The target is a GIY-YIG nuclease family protein from Caldilineaceae.

Target sequence: MTAPHLPAAPGSYVLVLAAPAPATVTVGRLGEMEVAPGWYLYTGSALGGGGLAGRLRHHLRPVARPHWHIDYLRQVAVLRAIWYVVDTVRWEHGLASLLGRMAAPVPCAGFGASDCSCATHAFYRETEPACDELAALAASVQLPPLHCAALPGLGSPPLR

Starting minibinder: DEEEEEEEEETEEQKIKNRIIEMIYDLQGKGGIVELMLYINDLEEELEERGNNSTSETARTIRKKIRIAKKRLERLLKAKSILQKQLKALD

Folding the sequences together gives this model.
Amino acid sequence: MTAPHLPAAPGSYVLVLAAPAPATVTVGRLGEMEVAPGWYLYTGSALGGGGLAGRLRHHLRPVARPHWHIDYLRQVAVLRAIWYVVDTVRWEHGLASLLGRMAAPVPCAGFGASDCSCATHAFYRETEPACDELAALAASVQLPPLHCAALPGLGSPPLR
Amino acid sequence: DEEEEEEEEETEEQKIKNRIIEMIYDLQGKGGIVELMLYINDLEEELEERGNNSTSETARTIRKKIRIAKKRLERLLKAKSILQKQLKALD
């Protein structure tokens, strides 16, 4: 297993990142985004051949060449957890709706949402979010079982 | 970038499955299943704060909104169930 026991199955996820200091990042072609100290939540899906495990491996490696909008934020924020569901159906819209109930959208329109009508797939709050908060919000909807994985540190040696 | 350029060839069967998965995903979008469930929950909490047995005009309005939203949710859940059955039949 190349990461903390995430399955190689398809699924959708929330990345939890800690931003230790204020910064400004350029998010691809979306322009500049002000990064406040605090916590960021980003939702995505991993439906490719490596599934959740493969996608997490990407998010654990140092960002040499940004590919997704979140890669730009990772230049100034530390990945601390991944919360995920296992399902062949993408849950990015559903997860974004739930995250909007516990955090504010980032001040960068279209972050992670270039191919949908959602305003954003990334969110911010001053206080550390808990997986139990998302689980409580999900109790009133038909979300698949939510799994919570804490990551002890950013950028451990590349996983094989 | 290069990862996007290295997309795998998809079989015709996989293309059909992906379309069904996308249709199910679209049911979660704007005005879809998850937002509607959250909207209903908000309305039910508001009604409870006013008293579930209240006969006020505001309470009647909230109850009407809940009934309409639940009917819409039922239709979306039925559509999702049909799509899920179609997807399973391709396994």

All structures and binding outcomes here are computed, and none has experimental support.

Imagine a mutant that differs from the starting design by Y25I, K80E and L87I. How would its affinity compare? Predicted affinity is far lower, and no reliable complex emerges. In the binder's first helix, Tyr25 lies against target Arg90, Glu92 and His93 and hydrogen-bonds to His93. Isoleucine lacks both ring and hydroxyl, making it the likeliest cause, since binder Lys80 only grazes the target and Leu87 makes no lasting contact.

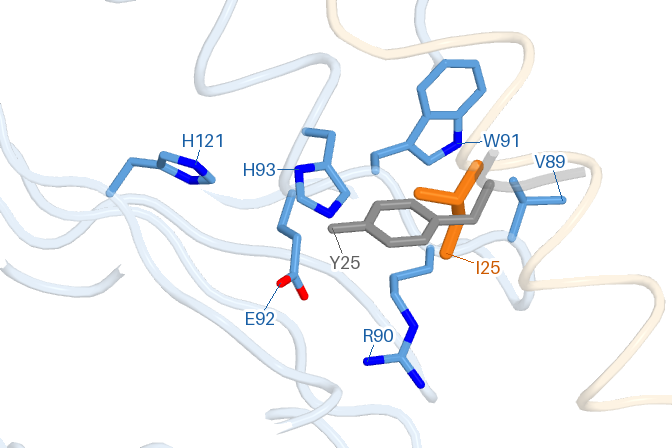
Y25I near target Arg90, Glu92 and His93, with the old side chain gray, the new one orange and target residues blue. Throughout, dashed lines are the polar contacts of just the one model drawn; a bond that most other predictions lack is treated as absent in the text.

Does a mutant with D42A, K64T, E74K and K80H bind less or more avidly than the running best? Less avidly, the model predicts, and its placement is uncertain. Asp42, in the binder's second helix, forms a salt bridge with target Arg101 that alanine cannot make. This probably matters more than the other replacements, at third-helix positions with little or no contact.

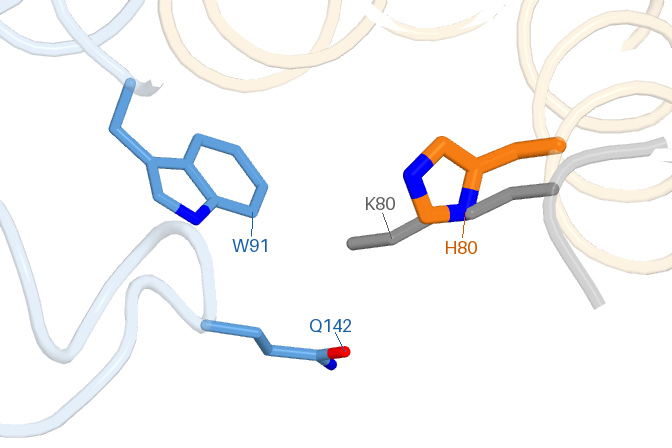
K80H beside target Trp91 and Gln142.

Do E3Q and L38H strengthen the binder's hold? No, predicted binding gets much weaker, with no dependable docking. Binder Glu3 is a loop residue without stable contacts, but second-helix Leu38 nestles against target Ser97, Leu98, Arg101 and Val141. A polar histidine ring probably suits that largely greasy patch poorly.

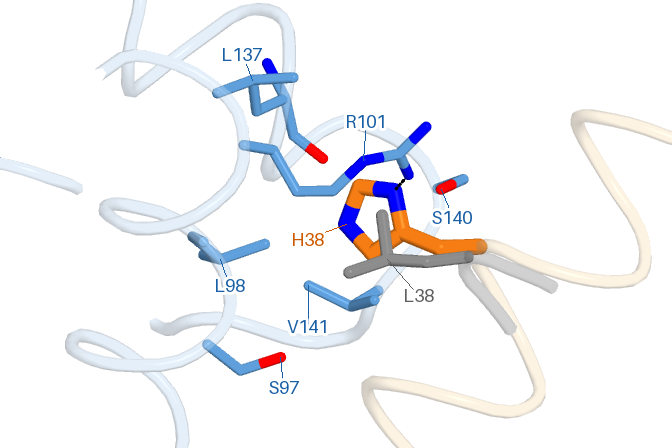
L38H among target Ser97, Leu98, Arg101 and Val141.

In the model, do I24W and L38T tighten or loosen the complex? They loosen it greatly, leaving no trustworthy structure. Binder Ile24, in the first helix, rests on target Val89, where tryptophan may be too bulky. Threonine is shorter and more polar than the binder's Leu38. Either replacement could be responsible.

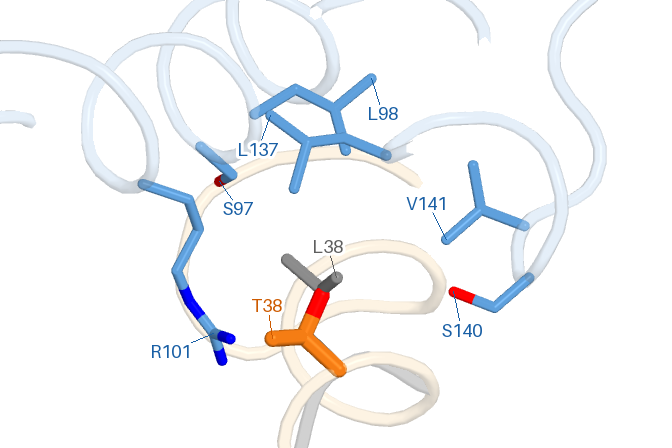
L38T laid onto the earlier design's pose, near target Leu98, Arg101 and Val141.

For the Y25K and L77W mutant, which way does binding move? Sharply downward in the prediction, with no settled binding mode. Lysine, like isoleucine, removes the binder's aromatic ring at 25, and it brings positive charge near target Arg90. Tyrosine seems to matter, although enlarging binder Leu77, which only brushes target Gln142, may contribute.

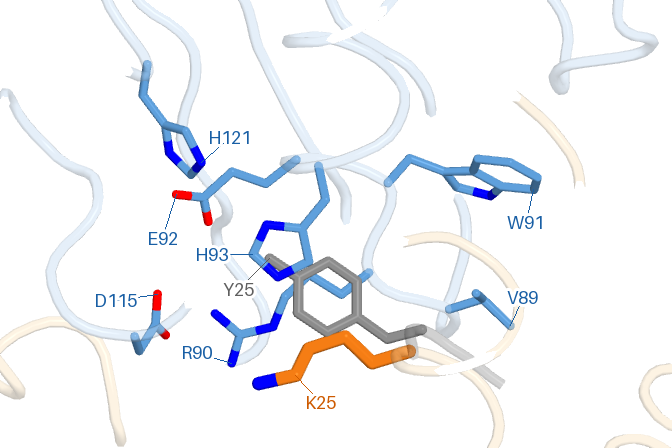
Y25K near target Arg90, Trp91, Glu92 and His93.

Does the mutant with E22D and L87K lose affinity? Yes, predicted affinity is lost, and the docking becomes unreliable. Glu22, in the binder's first helix, forms a salt bridge with target Arg90. Aspartate keeps the charge but may lack the reach. Binder Leu87 has no regular target partner, though replacing it could affect the fold.

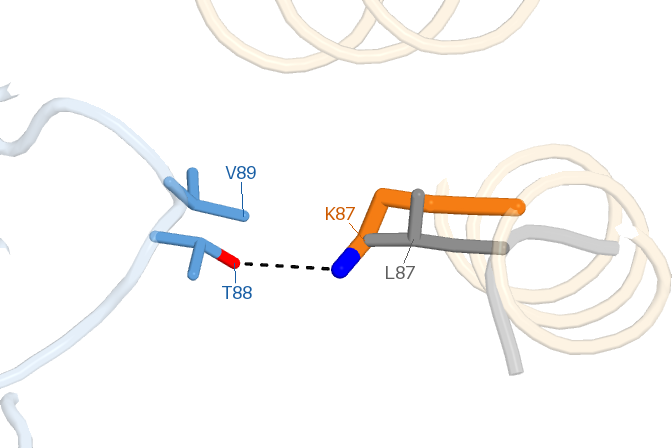
L87K with target Thr88 and Val89.

Suppose the running best receives V34R and L77R. How would its affinity compare? It is predicted to be far lower, with no convincing complex. Val34, in the binder's second helix, sits against target Gly94. Glycine lets a neighbor approach the backbone closely, which plausibly leaves little room for a long, charged arginine. The effect of the peripheral binder position 77 cannot be separated out.

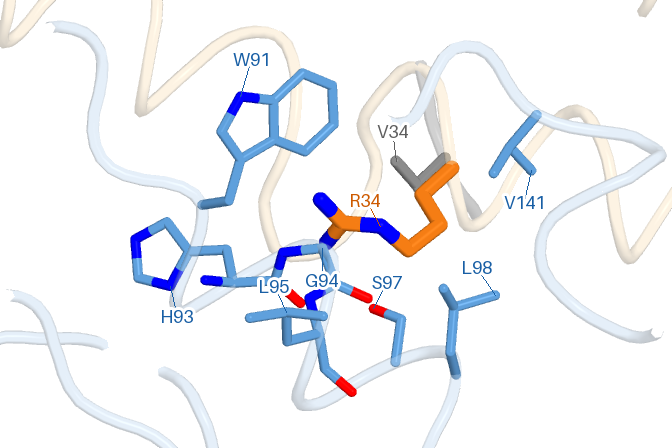
V34R laid onto the earlier design's pose, near target His93, Gly94 and Leu98.

Does the G29A and K30P mutant bind less or more avidly? More avidly, by prediction, so it becomes the running best. Both positions lie in the loop between the binder's first two helices. Ala29 skims target His93, as glycine did, while Pro30 settles against target Ser117 and Cys118, where lysine only grazed Ser117. Binder Tyr25 also gains contact with target Trp91, binder Gln28 with target His93, and binder Val34 with target Val141. Both replacements restrict the backbone, so a stiffer loop may seat its neighbors better.

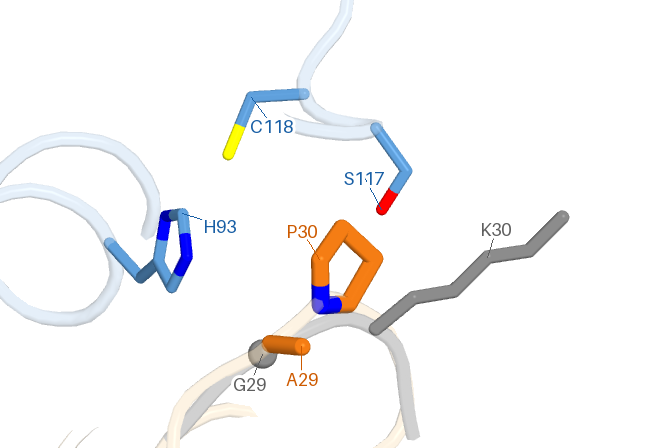
K30P and G29A beside target His93, Ser117 and Cys118.

Do M37R, I66L and R75K strengthen the hold on the target? Yes, modelled binding strengthens, and all three are carried forward. In the binder's second helix, Arg37 keeps methionine's contacts with target Val141 and Gln142 and adds a hydrogen bond to Gln142. Its long stem and polar tip plausibly explain the gain, as binder positions 66 and 75 stay clear of the target, but it is not tested alone.

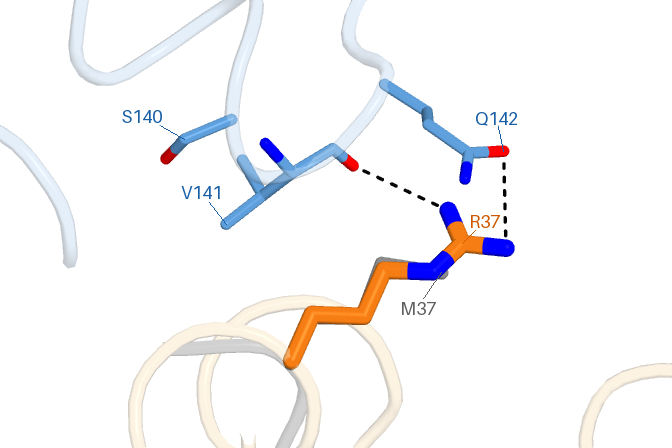
M37R with target Ser140, Val141 and Gln142.

Do E3D, R37L, L38A and D42N tighten or loosen the modelled complex? They loosen it severely, and no clear arrangement remains. Besides the change at noncontacting position 3, the binder's second helix gives up its hydrogen-bond donor to target Gln142, most of the side chain covering target Leu98 and Val141, and the charge facing target Arg101. Any of these losses could matter.

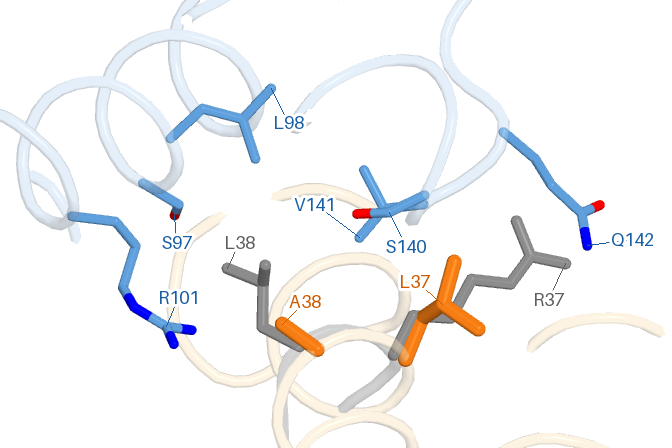
L38A and R37L laid onto the earlier design's pose, near target Leu98, Arg101, Val141 and Gln142.

Which way does binding go with E22Q, P30I and V34Y? Steeply downward, the model says, and it cannot place the binder with confidence. On the binder, Gln22 lacks the charge to pair with target Arg90, and Ile30 gives up proline's rigidity. Tyr34 brings a large ring where valine fits against target Gly94, Leu98 and Val141, so crowding is plausible, as with arginine.

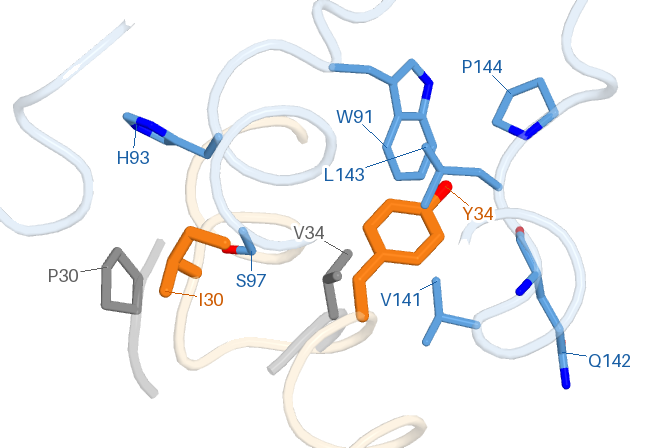
V34Y and P30I laid onto the earlier design's pose, near target Trp91, His93, Ser97 and Val141.

Does a mutant carrying I16E, I21L, E35D and A79K lose affinity? No, it gains predicted affinity and becomes the running best. In the binder's first helix, Leu21 touches target Thr88 and Val89, whereas isoleucine in the preceding design reaches only Val89. Second-helix Asp35 keeps glutamate's hydrogen bond to target Ser97, and binder positions 16 and 79 stay off the interface. Better hydrophobic fit may help, but these small contact changes do not fully explain the gain.

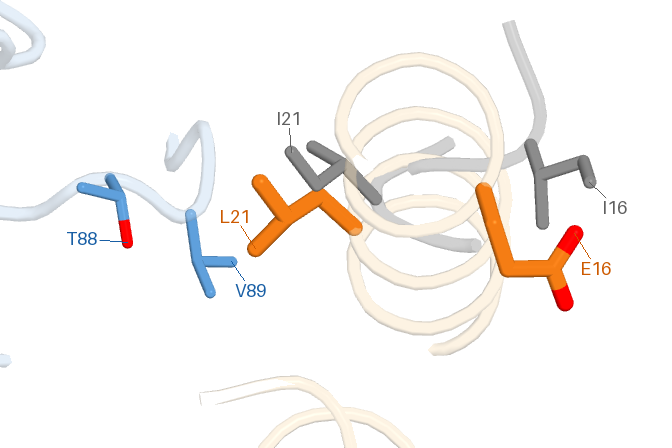
I21L and I16E, with target Thr88 and Val89.

Picture the running best with Q14E, E57A and K70R. How would its affinity compare? Predicted affinity is roughly unchanged, and the replacements are not kept. None of these helical binder positions engages the target before or after, which probably explains the indifference.

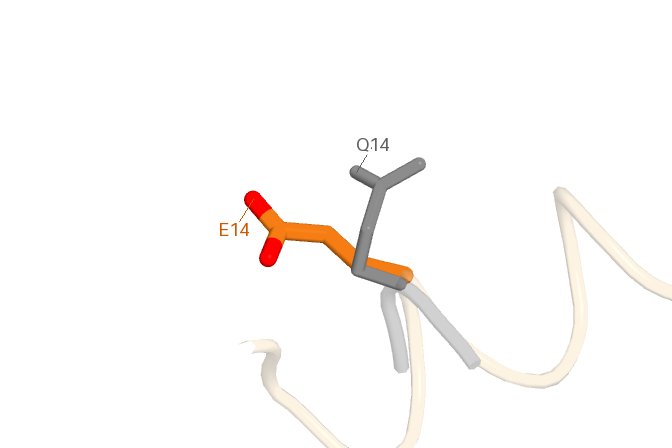
Q14E, with no target residue close enough to be drawn.

Does the E3L, L21D and A29K mutant bind less or more avidly? Far less avidly, according to the prediction. Binder Asp21 loses leucine's contacts with target Thr88 and Val89. Binder Tyr25 also loses its contact with target Trp91 and its hydrogen bond to the His93 backbone, and binder Gln28 loses its bond to the target's Gly94 backbone. Binder position 3 still makes no contact, and position 29 still skims target His93. The likeliest reading is that a charge at 21 unseats the first helix.

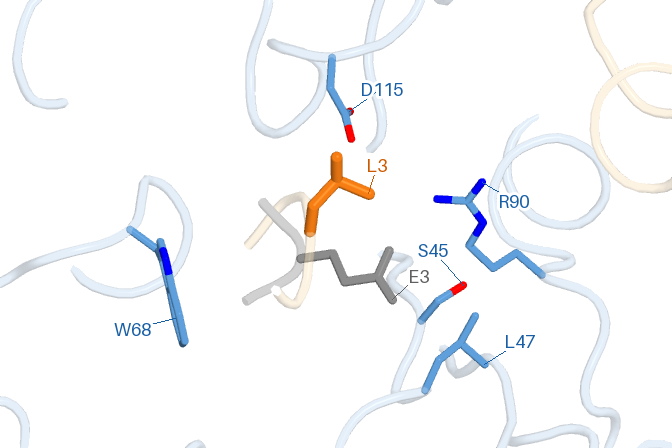
E3L with target Ser45, Leu47, Trp68, Arg90 and Asp115.

Do E4P, E6Q, P30M and L38Q strengthen binding? No, it is predicted to weaken greatly, with no credible complex. In the binder's opening loop, Glu4 has no stable partner, while Glu6 hydrogen-bonds to the backbone of target Gly49. Methionine removes the binder proline touching target Cys118, and glutamine puts a polar group into Leu38's hydrophobic site. Every mutant that replaces binder Leu38 fares far worse, though each carries other replacements too.

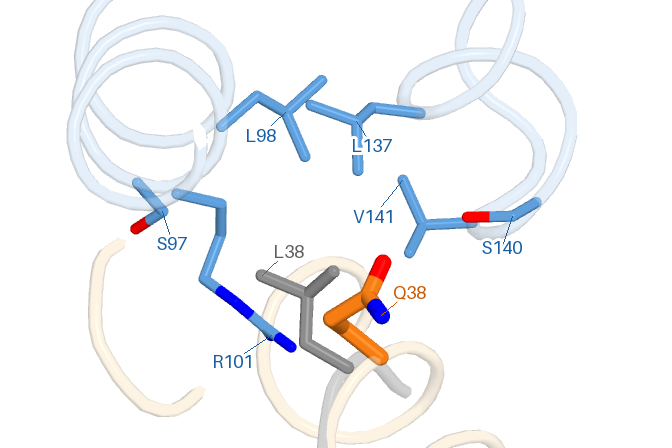
L38Q laid onto the earlier design's pose, near target Ser97, Leu98, Arg101 and Val141.

The overall best design carries I16E, I21L, G29A, K30P, E35D, M37R, I66L, R75K and A79K. It is predicted to bind far better than the start, with a confidently modelled interface.

Final sequence: DEEEEEEEEETEEQKEKNRILEMIYDLQAPGGIVDLRLYINDLEEELEERGNNSTSETARTIRKKLRIAKKRLEKLLKKKSILQKQLKALD

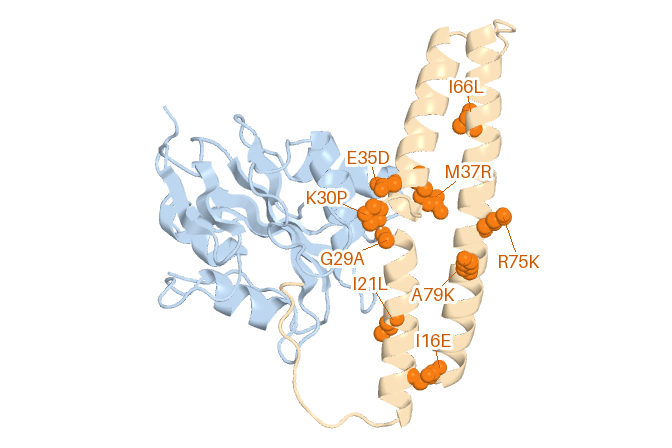
The final complex, with the target pale blue, the binder pale orange and side chains that differ from the start as orange spheres.

The predictions favor a binder that grips this target with two helices and the loop between them, though no replacement is tested singly. The first helix wants aliphatic Leu21 and Ile24 against target Val89, aromatic Tyr25 along target Arg90 to His93, and Gln28 hydrogen-bonding to the target backbone at Arg90 and Gly94. The loop does best with Ala29 and a rigid Pro30 beside target Cys118.

The second helix wants compact Val34 over target Gly94 and hydrophobic Leu38 against target Leu98 and Val141. Around these, binder Asp35, Arg37 and Asn41 hydrogen-bond to target Ser97, Gln142 and the Ser140 backbone, respectively. Acidic binder residues Glu22 and Asp42 pair with target Arg90 and Arg101.

The predictions argue against charge at binder position 21, losing the tyrosine at 25 or proline at 30, bulk at 34, small or polar side chains at 38, shortening Glu22, and neutralizing either salt bridge.